Side-chain changes at a modelled nanobody interface with LAMTOR5

A methionine near the C-terminus of human Ragulator complex protein LAMTOR5 offers a binder a flexible, nonpolar side chain to pack against. The site around it includes a loop proline and an aspartate-asparagine pair. Here a nanobody is changed step by step against this target. All structures and outcomes are computed predictions, and none is an experimental measurement.

Target sequence: MEATLEQHLEDTMKNPSIVGVLCTDSQGLNLGCRGTLSDEHAGVISVLAQQAAKLTSDPTDIPVVCLESDNGNIMIQKHDGITVAVHKMAS

Starting nanobody: EVQLVESGGGLVQPGRSLTLSCAASGFTISDYYLGWYRQAPGKQRELVAAINDGGTAYADSVKGRFTISRDNAKNSIYLQMNSLRPEDTALYYCAAIYKYSINSRYWGQGTQVTVSS

In silico complex, binder last:
């Protein structure tokens, strides 16, 4: 059986410290999500990643955006034109 | 309506064991991501252990000594704490995060664990 984006999202959620995951394309389209992250978050997550990329002069130096709160953190990064956000329980 | 009640804390000597329990009411724990946190005075709250259908995860400081478990029939989660050390002294909380909302997390009141010689 061939692995799909949906299967990769399911595998990611097997880590008990991960409570949400979301993937968007370069236009902010929700490609898939699980857990605490949903379709309504796709646009803002994509914009955050795009704006963060403007802080580097090297297009190969892709930043990671980390949002820390009492509910854990959200880690956002682009990977080959796809933006991935992960919500972890640990702060 | 939603409630998490921790119990099992106490004062113990180093090297001893305690079992913490967390009874949930008002919701079914299978709909939630579950974990134990602790907070020592003057420190940030830290995740100690988490559990879901895929397994368990632990903070490095407690690996090999602490074990998280759950009993869906009793709607409860547990933390077995072995080989306790003074640095494990903290207020221990269980937490439940609703699987479908980023901001729906519930805490218990906490149970104090004090490890002192």
């Amino acid at each position: 059986m061939e692995a799909t984006l949906e299967q990769h999202l399911e595998d990611t959620m097997k880590n008990p410290s991960i409570v949400g995951v979301l993937c968007t394309d370069s236009q902010g389209l929700n490609l898939g999500c699980r857990g605490t992250l949903s379709d309504e978050h796709a646009g803002v997550i994509s914009v955050l990643a795009q704006q963060a990329a403007k802080l580097t002069s090297d297009p190969t130096d892709i930043p990671v955006v980390c949002l820390e709160s009492d509910n854990g953190n959200i880690m956002i990064q682009k990977h080959d034109g796809i933006t991935v956000a992960v919500h972890k329980m640990a702060s | 309506e939603v409630q998490l009640v921790e119990s099992g804390g106490g004062l113990v000597q180093p090297g001893r064991s305690l079992t913490l329990s967390c009874a949930a009411s008002g919701f079914t724990i299978s709909d939630y991501y579950l974990g134990w946190y602790r907070q020592a005075p003057g420190k940030q709250r830290e995740l100690v252990a988490a559990i879901n259908d895929g397994g368990t995860a632990y903070a490095d400081s407690v690996k090999g000594r602490f074990t998280i478990s759950r009993d869906n029939a009793k709607n409860s989660i547990y933390l077995q704490m072995n080989s306790l050390r003074p640095e494990d002294t903290a207020l221990y909380y269980c937490a439940a995060i609703y699987k479908y909302s980023i901001n729906s997390r519930y805490w218990g009141q906490g149970t104090q664990v004090t490890v002192s010689s």

Residues are numbered sequentially along each chain, not by an antibody scheme.

Step 1. The starting nanobody receives G54->Y in CDR2, and I97->Y and R105->S in CDR3. The old residues have no assignable contacts, because the starting design cannot be placed reliably on the target. The new design ranks far better and becomes the best design so far. Y54 rests against target M13 and K14, while Y97 lies against target N71 and M89 and hydrogen-bonds to the A90 backbone. S105 hydrogen-bonds to target N71 and the D70 backbone. The tyrosines plausibly supply packing surface, and serine may fit where arginine is too long, but their contributions cannot be separated.

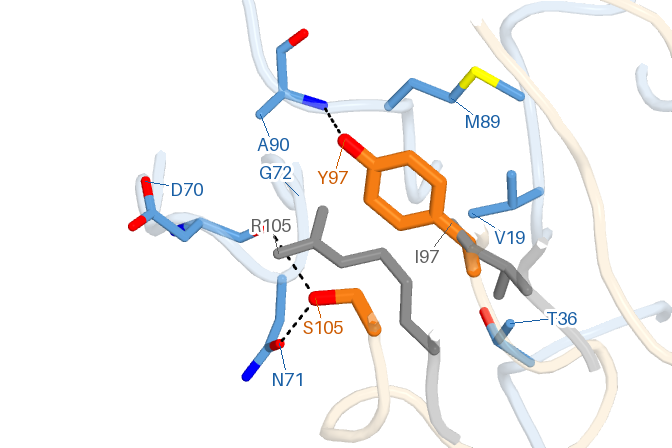
Binder changes I97->Y and R105->S, with old side chains in gray, new ones in orange, and target residues including D70, N71, M89 and A90 in blue. Throughout, dashed lines are the polar contacts of just the one model drawn; some don't hold up in repeat predictions, and the text doesn't count them.

Step 2. The changes are N52->R and G55->V in CDR2, with S105->Y. N52 hydrogen-bonds to the target M13 backbone and contacts P16, which G55 grazes, and S105 bonds to target D70 and N71. The variant comes out far behind in the prediction and is dropped. It has no dependable placement on the target. Every replacement is larger than the original, so crowding and lost hydrogen bonds are likely causes.

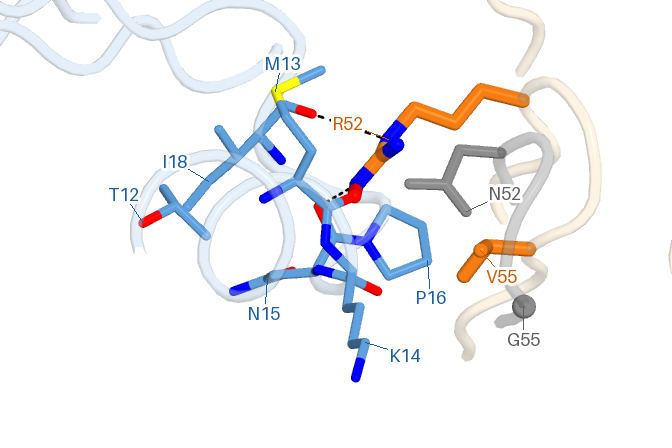
Binder changes N52->R and G55->V beside target M13, K14, N15 and P16.

Step 3. Y33->F in CDR1 is combined with T56->S and A57->D in CDR2. Y33 contacts target V19, A57 sits against target P16, and T56 only brushes that proline. This design ranks better, and all three changes are carried forward. F33 reaches target M13 as well as V19, positions 56 and 57 keep their contacts, and binder N52 gains a hydrogen bond to the target K14 backbone. Without its hydroxyl, the ring may settle more easily between nonpolar side chains, although that change is not tested alone.

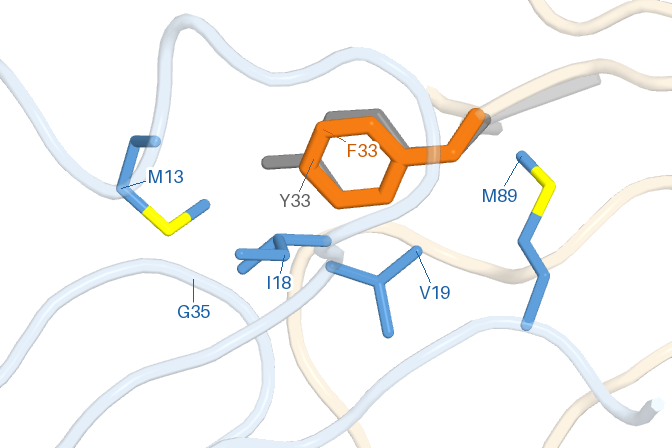
Binder change Y33->F with target M13, V19 and M89.

Step 4. CDR3 takes Y97->I, S104->I and S105->A. Y97 engages target N71, M89 and A90, S104 skims N71, and S105 hydrogen-bonds to it. The combination is predicted to be harmful and is not kept. I97 retains only M89, I104 has no stable contact, and A105 hardly reaches N71. In the binder framework, Y37 shifts from target A90 to M89 and R45 loses its salt bridge to target D70, while binder F33 picks up target T36. Removing the hydroxyls at 97 and 105 probably loosens this side of the interface.

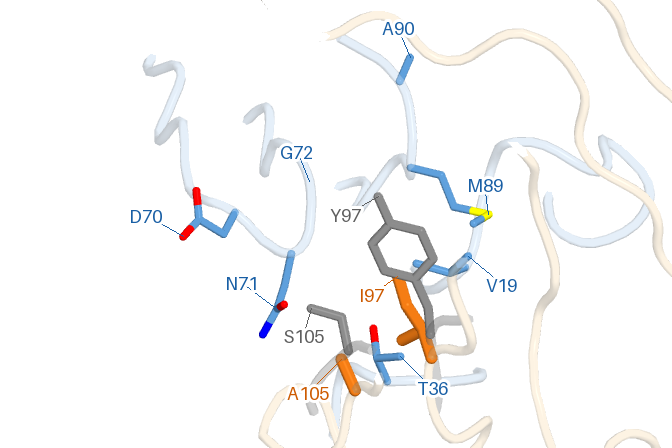
Binder changes Y97->I and S105->A near target D70, N71, M89 and A90.

Step 5. K99->H alters a CDR3 residue whose backbone hydrogen-bonds to the backbone of target T36. The change is predicted to be harmless, with no clear gain, so K99 stays. H99 makes the same bond, although binder W107 loses contact with target A90. A main-chain interaction would explain why these two side chains serve about equally.

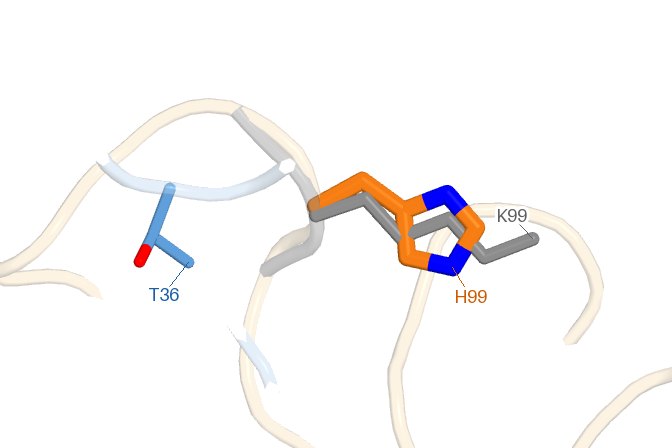
Binder change K99->H next to target T36.

Step 6. S104->I is now made alone, at a position that lightly touches target N71. The result ranks slightly better and becomes the best design so far. I104 touches N71 just as lightly, so the contacts do not explain the small gain. The result suggests that the loss in step 4 comes from the changes at 97, 105 or both.

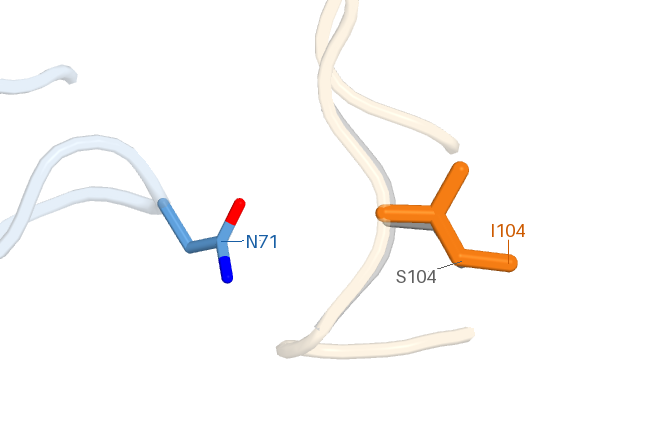
Binder change S104->I next to target N71.

Step 7. S101->N replaces a CDR3 serine in marginal contact with target T36. The design comes out behind in the prediction, and serine is retained. N101 is equally marginal, but its neighbour I102 loses contact with target L37 and H41, while binder R45 gains contact with target S91. The small serine may support a loop shape that keeps I102 seated.

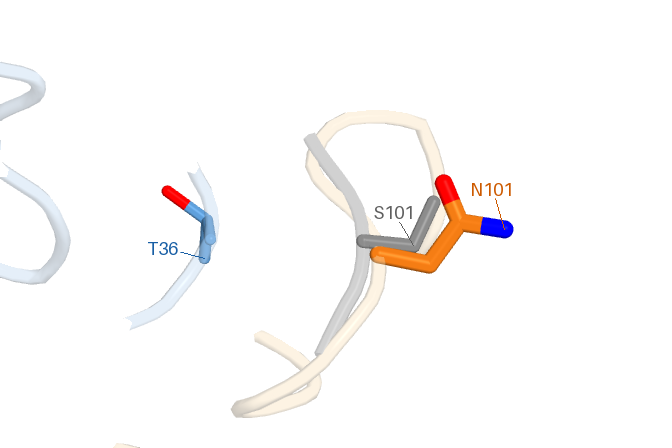
Binder change S101->N beside target T36.

Step 8. D57->Y accompanies I102->N and N103->A in CDR3. D57 lies against target P16, I102 nestles among target T36, L37, H41 and H87, and N103 grazes target N71. This set ranks far worse and is discarded. Y57 adds target S17 and the A103 backbone bonds to N71, but N102 is left with only a backbone hydrogen bond to T36. Among other shifts, binder R45 exchanges its salt bridge with target D70 for a bond to that residue's backbone. Losing the nonpolar packing of isoleucine is a likely cause, though it is not isolated.

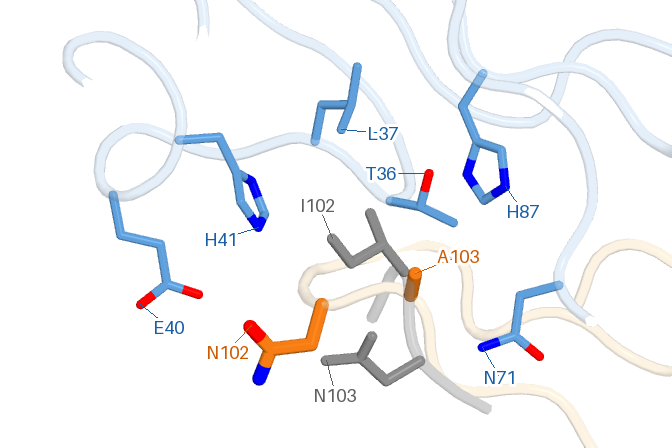
Binder changes I102->N and N103->A with target T36, L37, H41, N71 and H87.

Step 9. The changes are Y54->G, S101->N and S105->A. Y54 leans on target K14, S101 brushes T36, and S105 bonds to N71 and the D70 backbone. The prediction puts this variant far behind, and it is set aside. No reliable binding arrangement emerges. S101->N is unfavorable alone, and removing the ring at 54 and the hydroxyl at 105 probably adds to the damage.

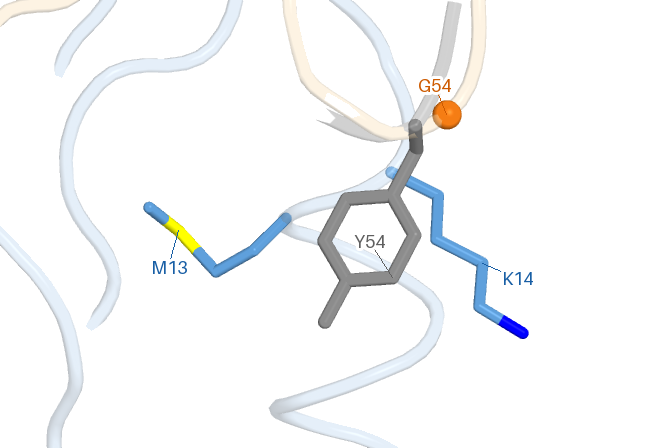
Binder change Y54->G beside target M13 and K14.

Step 10. Y97->Q, I104->V and S105->A are made together. All three old residues meet target N71, I104 only faintly, while Y97 also engages M89 and A90, and S105 bonds to D70. The design ranks worse and is not adopted. Q97 contacts target V19, T36 and M89 without bonding to A90, V104 has no lasting contact, and A105 just reaches M89. Binder Y37 loses its hydrogen bond to target A90, and R45 loses its salt bridge. The resemblance to step 4 suggests that new packing does not make up for this polar network.

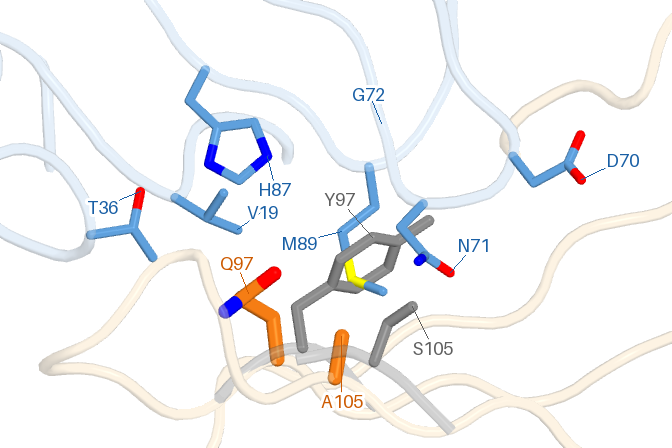
Binder changes Y97->Q and S105->A with target V19, T36, D70, N71 and M89.

Step 11. F33->P is combined with the reversions Y97->I and S105->R. F33 contacts target M13 and V19, while Y97 and S105 together engage target D70, N71, M89 and A90. The set is predicted to be very harmful and is rejected. Like the starting design, which shares I97 and R105, it cannot be placed with confidence. Proline may also contribute by removing the aromatic ring and constraining the backbone.

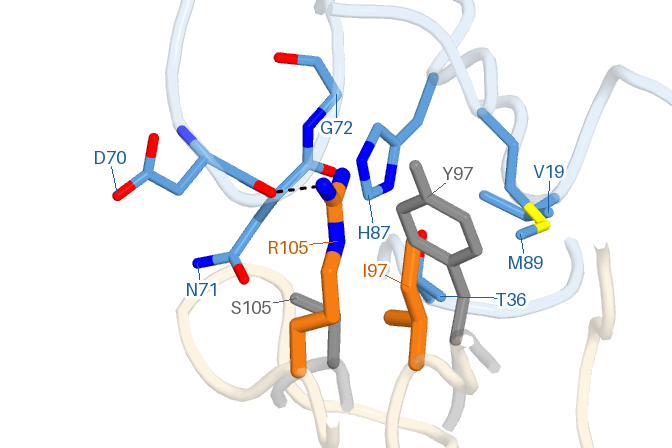
Binder changes Y97->I and S105->R near target D70, N71 and M89.

Step 12. A50->S in CDR2 joins K99->S and S101->Q. A50 sits against target P16 and M89, K99 bonds to the T36 backbone, and S101 skims T36. The variant ranks far worse, leaving the best design so far unchanged. S50 keeps its neighbours, but S99 lacks the backbone bond, binder F33 loses target M13, and I102 again loses target L37 and H41. That last loss echoes step 7 and may reflect a larger residue at 101. A hydroxyl in the nonpolar surroundings of position 50 could also be costly.

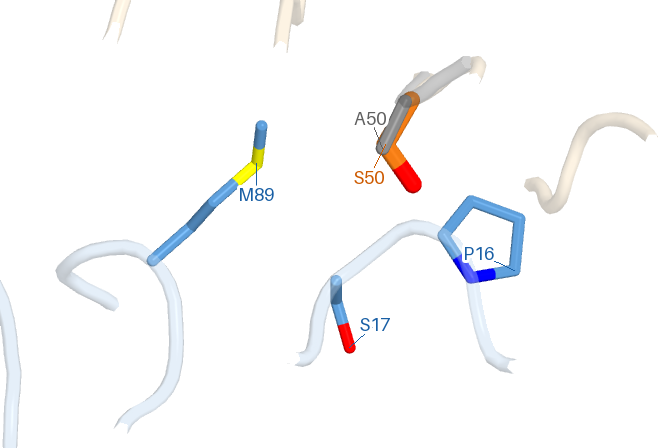
Binder change A50->S with target P16, S17 and M89.

Step 13. A50->Y alone replaces the methyl group that meets target P16 and M89. It comes out far behind in the prediction, so alanine remains. Y50 keeps those partners and adds target S17, so lost contacts do not explain the result. The ring is probably too large for a space that suits alanine.

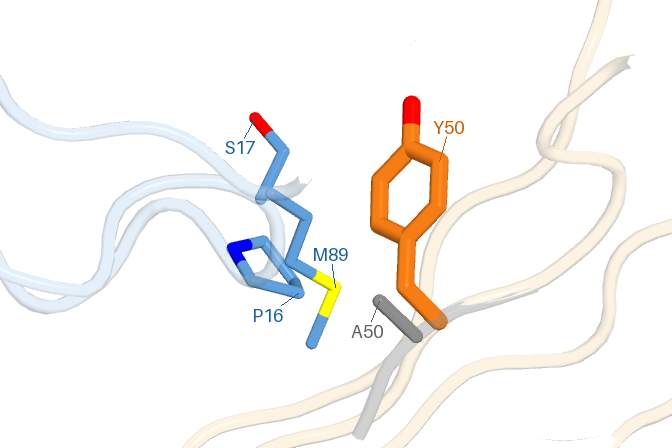
Binder change A50->Y with target P16, S17 and M89.

Step 14. S56->T restores the starting residue at a position that grazes target P16. The design ranks about the same, and S56 is kept. T56 makes the same faint contact, which suggests that the gain in step 3 comes from position 33, 57 or both.

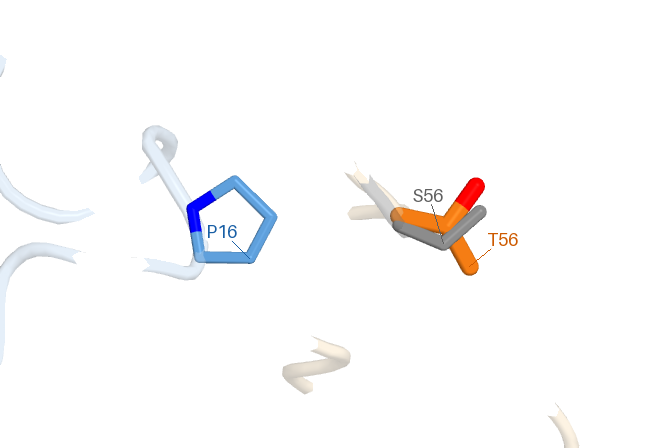
Binder change S56->T next to target P16.

The best design overall is the one from step 6, carrying Y33->F, G54->Y, T56->S, A57->D, I97->Y, S104->I and R105->S. It ranks far better than the start, and its interface is predicted with moderate confidence.

Final nanobody: EVQLVESGGGLVQPGRSLTLSCAASGFTISDYFLGWYRQAPGKQRELVAAINDYGSDYADSVKGRFTISRDNAKNSIYLQMNSLRPEDTALYYCAAYYKYSINISYWGQGTQVTVSS

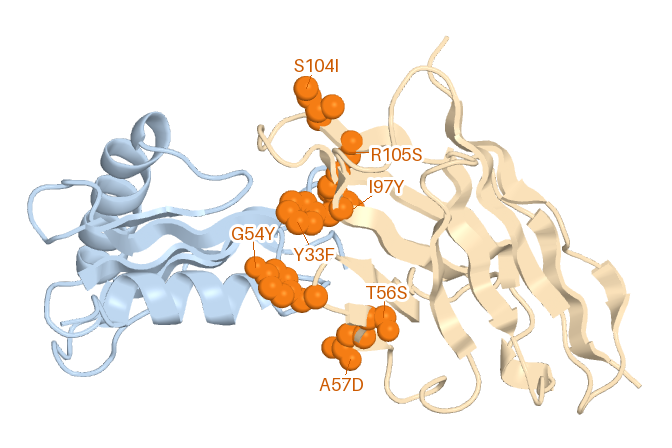
The whole final complex, with the target in pale blue, the binder in pale orange, and side chains that differ from the start as orange spheres.

Against LAMTOR5, the predictions favor a binder with tyrosine at 97, covering target M89 and bonding to the A90 backbone, and a small hydrogen-bonding serine at 105 facing target D70 and N71. Framework residues Y37, R45, L47 and W107 support this region. At the target's M13 to V19 stretch, the favored design has aromatic rings at 33 and 54, an asparagine at 52 that bonds to the backbone, and a small nonpolar alanine at 50. Near target T36, L37 and H41, it has a hydrophobic isoleucine at 102, a small serine at 101 and a backbone bond from 99. Histidine at 99 and threonine at 56 are tolerated, and isoleucine is slightly preferred at 104. Single changes argue against a bulky ring at 50 and asparagine at 101. Combined changes argue, less directly, against a polar residue at 102, larger residues at 52, 55 and 105, and removal of the rings at 33 and 54 or the hydroxyls at 97 and 105.